User: An isoleucine sits on a loop of Exosporium protein C, from Bacillaceae, beside a hydrophobic strand and several acidic residues. What does a nanobody need to bind there?

Target: MIASLSSNIPRTVLVGHQQAFNVCAVTSGDPDLPSRVVVTLEKPSQKDDFDLYINVGGEFIPIVFNDIGIFIFEEPVLNSCILSFITFNKAGKYLFNLDLVSDEGNIPLANLPIQVKAV

Starting binder: EVQLVESGGGLVQPGRSLTLSCAASGFTFIPLAYGWYRQAPGKQRELVAAIKNGRTNYADSVKGRFTISRDNAKNSIYLQMNSLRPEDTALYYCAALQLRGGRLEEYWGQGTQVTVSS

The predicted pose of the binder on its target:
């Protein structure tokens, strides 16, 4: 299986500015072998310091991290890009890890670290 | 049946060290993450340390003093607590998150008491 994750989110974003960006997954995977994007916020205490939404089929879906800093997309991912919007409400350095994970064994198939400085 | 059993709590003097252990059993899939939480009387439960897909993170109040680790051979997760302070006094819980059928399932232990006092 070939898998990759990419994103065009800028490394520096202004506090209060709604930043649009894409997260793209490319996989040669079989649709019958589910894989999901798991998003991990390194510092879970920051989970309320930004508002993050994705656009799925014209619907804006908020991404809410749990207390351990994990969010999992409910739908398996295929070769696609997800349009996303983030607004930081507090200055600081934020580190996210995106993992493409198989439902069986929870083994990461691809990883993308994303570091954003909100100023 | 999934079980998380904490041990290693106790009464210790400030500045001393203590190691907590969490024995995990009964998982059908490898957990996505493990965490140590604590709750002091009258306070909300807070995340202290986590291992998520091999990456660790810590609450600011414990960074540099506490270390989370995992021993896959023993199905155990540890919290090494150094330079303990009275404000670390709390009931410490082990938690695990498992991805099952596209859903996060949370499992919790009963907790082990840590008391830091002269």
């Amino acid at each position: 299986m070939i898998a990759s994750l990419s994103s065009n989110i800028p490394r520096t974003v202004l506090v209060g500015h709604q930043q649009a960006f894409n997260v793209c997954a490319v996989t040669s995977g079989d649709p019958d072998l589910p894989s999901r994007v798991v998003v991990t916020l390194e510092k879970p205490s920051q989970k309320d310091d930004f508002d993050l939404y994705i656009n799925v089929g014209g619907e804006f879906i908020p991404i809410v991290f749990n207390d351990i800093g994990i969010f999992i997309f409910e739908e398996p991912v295929l070769n696609s890009c997800i349009l996303s919007f983030i607004t930081f409400n507090k200055a600081g350095k934020y580190l996210f890890n995106l993992d493409l994970v198989s439902d069986e064994g929870n083994i990461p198939l691809a990883n993308l670290p994303i570091q954003v400085k909100a100023v | 049946e999934v079980q998380l059993v904490e041990s290693g709590g106790g009464l210790v003097q400030p500045g001393r060290s203590l190691t907590l252990s969490c024995a995990a059993s009964g998982f059908t899939f490898i957990p996505l993450a493990y965490g140590w939480y604590r709750q002091a009387p009258g306070k909300q439960r807070e995340l202290v340390a986590a291992i998520k897909n091999g990456r660790t993170n810590y609450a600011d109040s414990v960074k540099g003093r506490f270390t989370i680790s995992r021993d896959n051979a023993k199905n155990s997760i540890y919290l090494q607590m150094n330079s303990l302070r009275p404000e670390d006094t709390a009931l410490y819980y082990c938690a695990a998150l498992q991805l099952r059928g596209g859903r996060l399932e949370e499992y919790w232990g009963q907790g082990t008491q840590v008391t830091v006092s002269s």

Model: Mutating the binder offers clues. Structures and binding changes alike are computed predictions, not measurements. Each candidate is made from and compared with the baseline, the best design so far. Numbering is sequential along each chain, not an antibody scheme.

User: Binder N57 in CDR2 hydrogen-bonds to target E42's backbone, and L104 in CDR3 touches target I72. Does N57V+L104A raise, lower or preserve predicted binding?

Model: It lowers it, leaving no reliable pose. Valine's side chain cannot hydrogen-bond and alanine covers less hydrophobic surface, so either could be responsible.

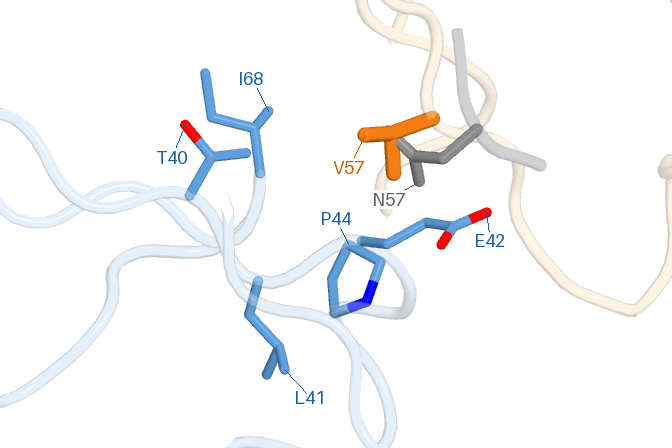
N57V near target E42 and P44, with the old side chain gray, the new one orange and target residues blue. In every panel, a dashed line is a polar contact in that particular model; the text counts only contacts that most of the models share.

User: Binder A33 in CDR1 grazes target I70. True or false: A33G would boost predicted affinity.

Model: False; it goes down, and the binder's placement becomes uncertain. So faint a contact explains little, though glycine may loosen the loop.

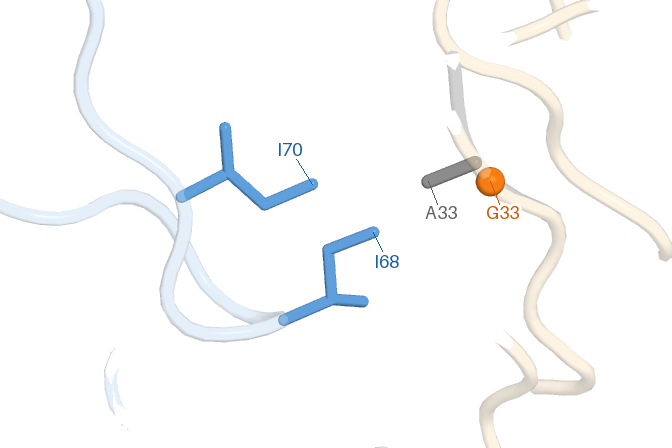
A33G near target I68 and I70.

User: Binder A50 in CDR2 rests on that loop isoleucine, target I68. Would A50L be expected to bind less well than the baseline?

Model: Yes, less well. No dependable complex emerges, perhaps because leucine crowds a space that suits a methyl group.

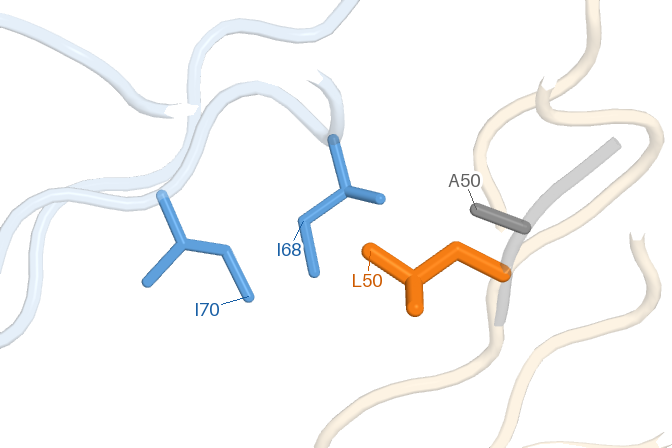
A50L beside target I68 and I70.

User: Binder T56 in CDR2 brushes target E42, and L99 in CDR3 meets target I72. What does T56H+L99Y do to predicted binding?

Model: It lowers it, with no trustworthy pose. Tyrosine may be too bulky beside target I72, but the histidine could also contribute.

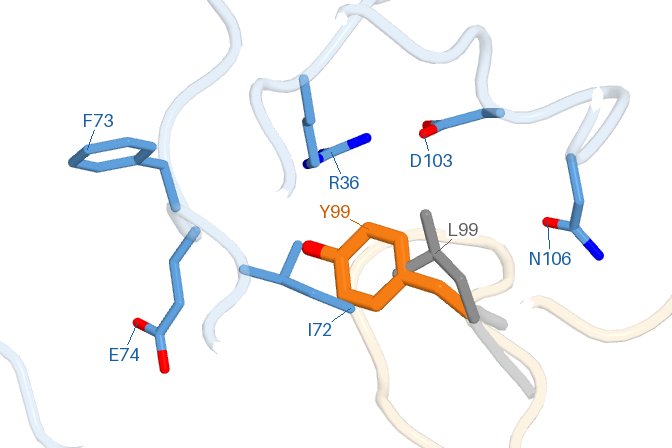
L99Y near target R36, I72 and E74.

User: Binder L97 in CDR3 leans on target I68. True or false: L97T would improve modelled affinity.

Model: True, it goes up, and L97T enters the baseline. Threonine lies against target I70, while binder L32 shifts from target I70 to N106. A shorter side chain probably lets the target's loop settle more comfortably.

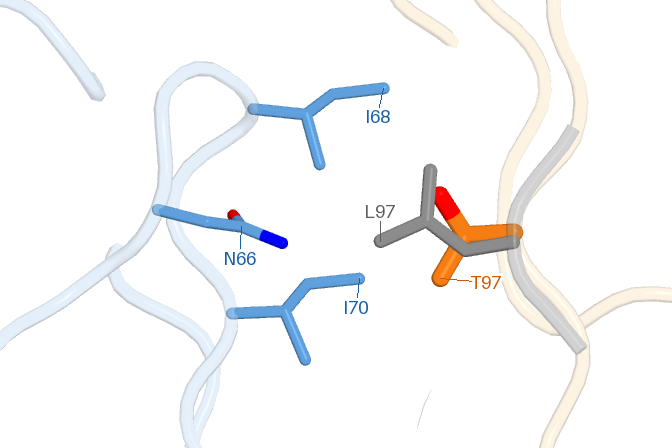
L97T among target N66, I68 and I70.

User: Binder Y34 in CDR1 hardly reaches target I68. Is Y34W predicted to bind less well than the baseline?

Model: Yes, less well. Tryptophan finds no lasting target contact, although binder framework residue Y37 gains contact with target D67 and a hydrogen bond to I68's backbone. These contacts don't explain the loss.

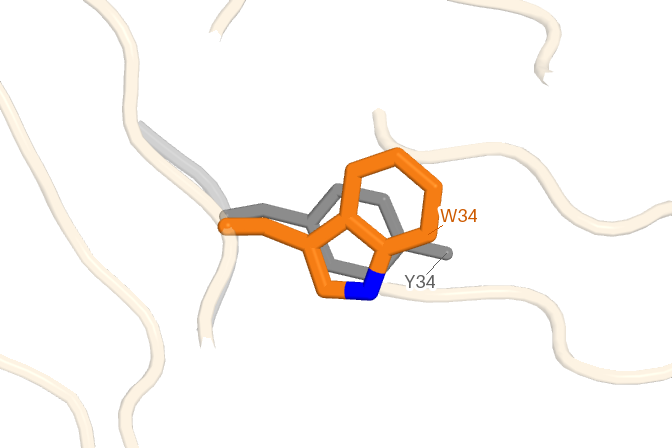
Y34W, with no target residue close enough to draw.

User: Binder L32 in CDR1 contacts target N106, and binder E106 in CDR3 skims target N66. Does L32I+E106L raise, lower or preserve computed binding?

Model: It lowers it sharply. Isoleucine keeps the old contact, and leucine only grazes target D67 and I68. Binder Y37 engages that loop, but binder L47 and A50 lose target I68, and binder F29 loses target G105. The binder may shift, sacrificing hydrophobic packing.

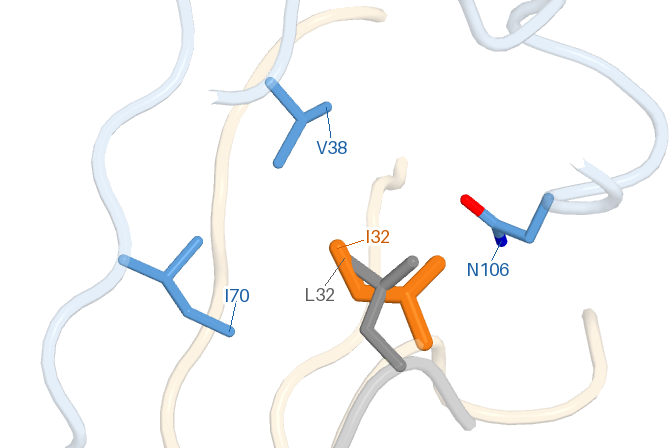
L32I near target V38, I70 and N106.

User: Binder F29 in CDR1 covers target E104 and G105, while G102 in CDR3 lightly touches target R36, I72 and D103. True or false: F29L+G102E would boost predicted affinity.

Model: False; it falls steeply, and no convincing pose remains. Losing the flat ring or placing an acid near target D103 could each hurt.

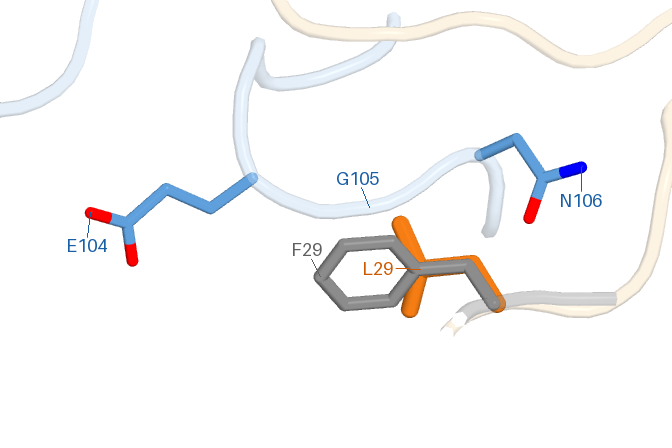
F29L laid onto the earlier design's pose, near target E104, G105 and N106.

User: In CDR2, binder K52 touches target T40, I68 and I70 and hydrogen-bonds to the L41 and I68 backbones; binder R55 meets target N97. Would K52V+R55T be expected to bind less well?

Model: Yes, far less well. Valine keeps target T40 and I70 but loses the hydrogen bonds, and threonine scarcely reaches N97. Binder Y37 gains target D67 and I68. Losing lysine's grip on backbone carbonyls is a plausible cause, though it isn't isolated.

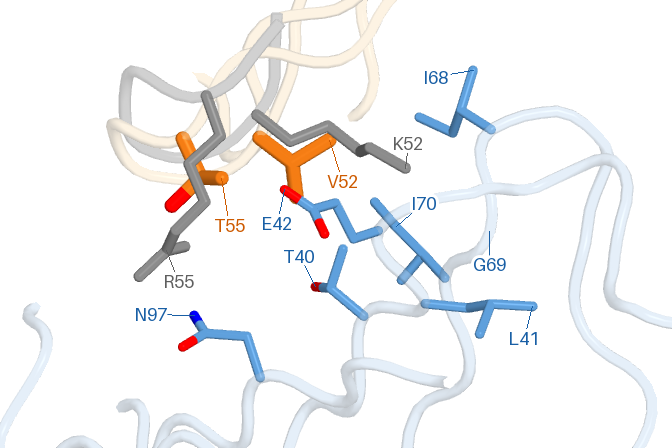
K52V+R55T near target T40, L41, I68, I70 and N97.

User: Binder P31 in CDR1 hydrogen-bonds through its backbone to target N106. How does P31R affect predicted binding?

Model: It lowers it greatly, leaving the pose unresolved. Proline's rigidity probably holds the backbone in position for that bond.

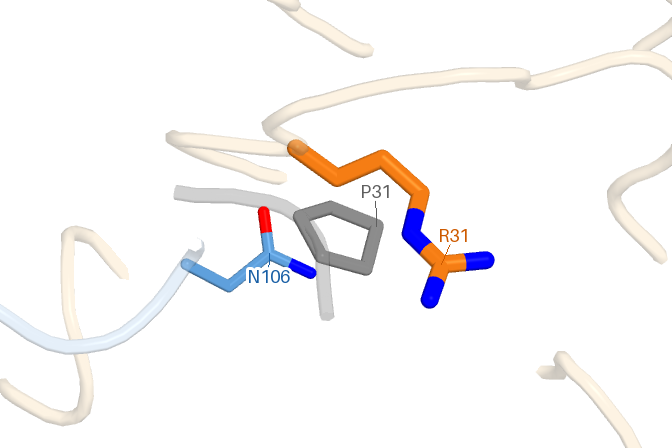
P31R beside target N106.

User: Binder F29 lies on target E104 and G105, and binder E106 skims target N66. True or false: F29Y+E106D would strengthen modelled binding.

Model: False; it weakens. Tyrosine keeps the ring's contacts, and aspartate hydrogen-bonds to target N66. Binder A33 gains target I68 and binder Y37 gains target D67, but binder L47 and A50 again leave I68, which may outweigh those gains.

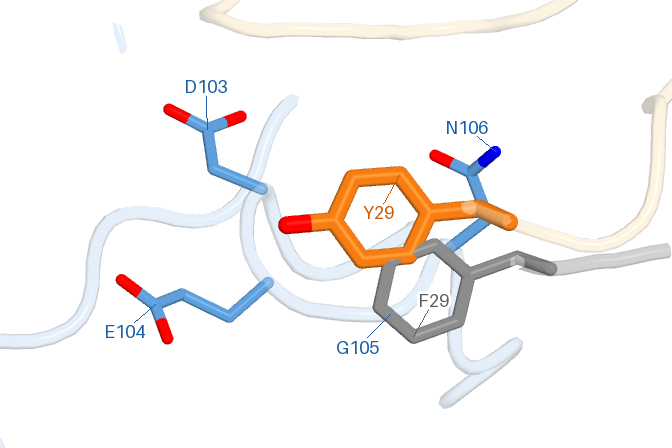
F29Y near target E104 and G105.

User: Binder G35 in CDR1 grazes target I68, and binder T97 rests on target I70. Is G35N+T97I predicted to bind less well than the baseline?

Model: Yes, less well. Both new side chains press on target I68, which binder A50 loses, while binder L32 gains target V38. Added bulk around I68 seems to spoil the fit.

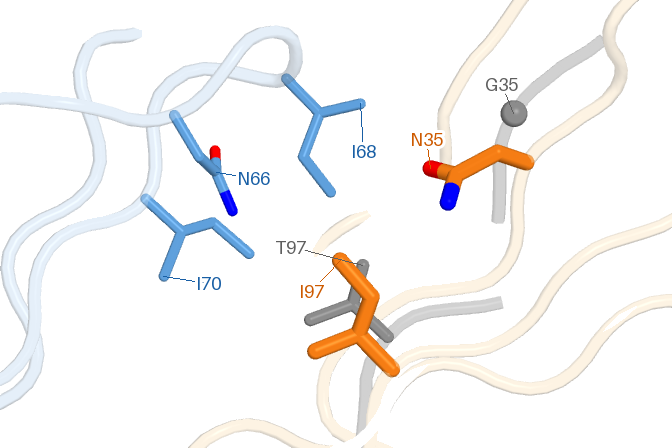
G35N+T97I near target N66, I68 and I70.

User: Binder F29 sits against target E104 and G105, and binder L99 against target I72. Does F29H+L99V raise, lower or preserve predicted binding?

Model: It raises it, and both mutations join the baseline. Histidine hydrogen-bonds to target E104's backbone and touches G105 and N106; valine keeps I72. Binder L32 returns from target N106 to I70, and binder L104 gains target F71. A polar ring and a more compact hydrophobic group may both help, but their effects can't be separated.

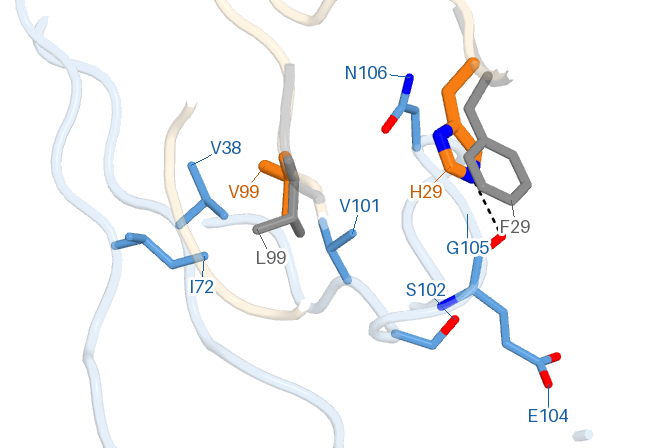
F29H+L99V near target I72, E104, G105 and N106.

User: Binder R55 now forms a salt bridge with target E42, and binder L104 spans target I70, F71 and I72. True or false: R55Y+L104F would boost computed affinity.

Model: False; it drops a long way. Tyrosine touches target E42 and N97 without a salt bridge, while phenylalanine keeps leucine's partners. Binder N57, T97 and E106 lose target K43, I70 and N66, respectively. The missing charge, the added bulk or both may be responsible.

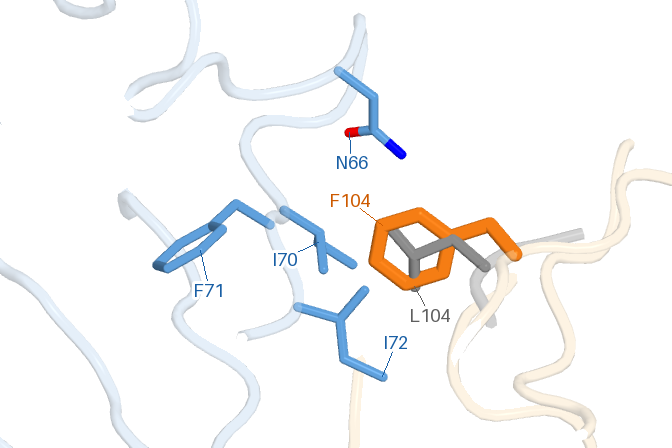
L104F beside target I70, F71 and I72.

User: Binder A33 brushes target I68 and I70, and N53 in CDR2 only just reaches target D99. Would A33G+N53K be expected to bind less well than the baseline?

Model: No, better, so both are carried forward. Lysine forms a salt bridge with target D99, while glycine's contacts stay faint. Binder L32 gains target N106, binder Y37 gains target D67, and binder N57 trades target K43 for a hydrogen bond to E42's backbone. Binder L47 loses target P44. Since A33G alone hurts the starting design, the salt bridge is the likelier benefit, though glycine may behave differently here.

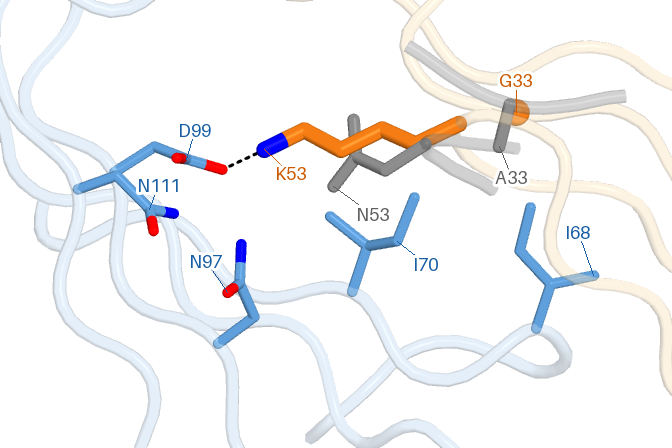
A33G+N53K near target I68, I70 and D99.

User: Binder G102 makes glancing contact with target R36, I72, E74 and D103. What does G102L do to modelled binding?

Model: It lowers it. Leucine settles against target P34, R36, S102 and D103, but neighbouring binder R103 loses its packing with target E74. Glycine may permit a turn that larger residues distort, which would also fit the candidate containing G102E.

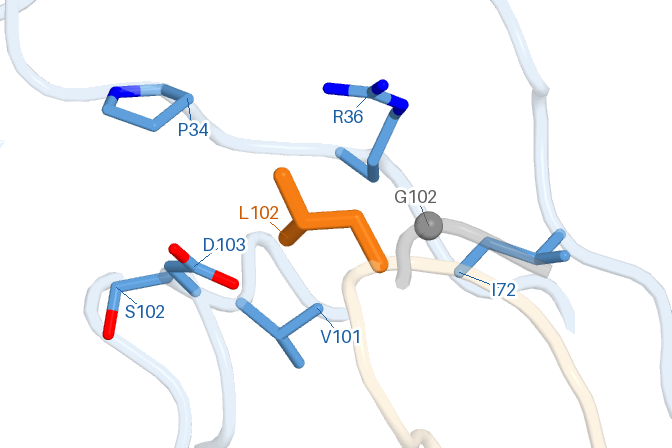
G102L among target P34, R36, S102 and D103.

User: Binder A50 contacts target I68, while binder N57 hydrogen-bonds to target E42's backbone and touches P44. True or false: A50M+N57Y would increase predicted affinity.

Model: False; it falls sharply. Methionine reaches target P44 and I68. Tyrosine meets target K43 and P44 and hydrogen-bonds to S45 instead of E42, and binder G101 loses its backbone bond to target E104. The larger side chains may push the binder out of position, as A50L also suggests.

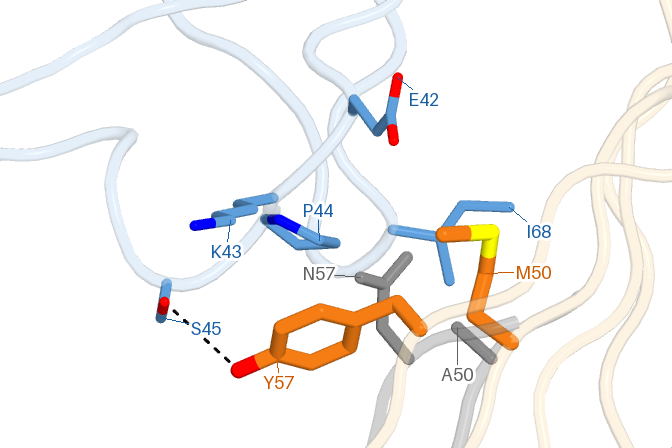
A50M+N57Y near target E42, P44, S45 and I68.

User: Binder T97 now hydrogen-bonds to target N66 and touches I70, while binder L104 lies along target I70, F71 and I72. Is T97Q+L104Y predicted to bind less well?

Model: Yes, far less well, with no credible pose. Both replacements are larger and carry polar tips, so either could disrupt the fit against this hydrophobic strand.

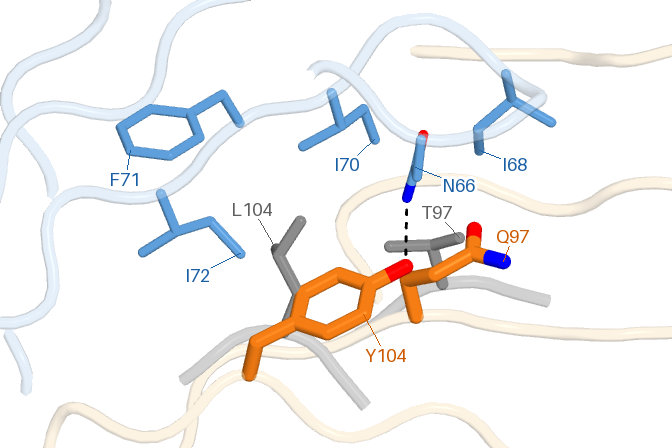
T97Q+L104Y near target N66, I70, F71 and I72.

User: Which design comes out best overall?

Model: The one carrying F29H+A33G+N53K+L97T+L99V. It is predicted to bind far better than the start, with moderate confidence in the modelled interface.

Final binder: EVQLVESGGGLVQPGRSLTLSCAASGFTHIPLGYGWYRQAPGKQRELVAAIKKGRTNYADSVKGRFTISRDNAKNSIYLQMNSLRPEDTALYYCAATQVRGGRLEEYWGQGTQVTVSS

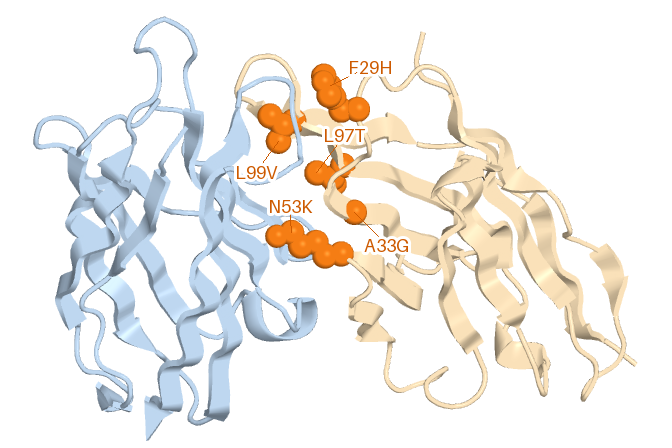
The whole final complex, with the target pale blue, the binder pale orange and side chains that differ from the start as orange spheres.

User: What does this target want from a binder?

Model: The predictions favor compact side chains over target I68, I70 and I72. Binder L47 and A50 cover I68, binder L32 and T97 meet I70, and binder V99 and L104 cover I72. Threonine at binder position 97, which also bonds to target N66, is the only improvement isolated by a single mutation.

Around that patch, they favor positive charges and backbone hydrogen bonds. Binder K53, R55 and R103 pair with target D99, E42 and E74, respectively. Binder K52 bonds to the backbones of target L41, E42 and I68, with binder N57 also holding E42. Binder H29 and the backbones of I30 and G101 secure the target loop from E104 to N106.

They disfavor extra bulk at binder positions 34, 50 and 102, and replacing binder P31 with arginine. Less certainly, because those mutations come in pairs, they argue against removing the binder's CDR2 charges or putting aromatic rings at its positions 57, 99 and 104. Added contacts are not enough: every candidate that pulls binder A50 off target I68 is predicted to bind worse, whatever it gains elsewhere.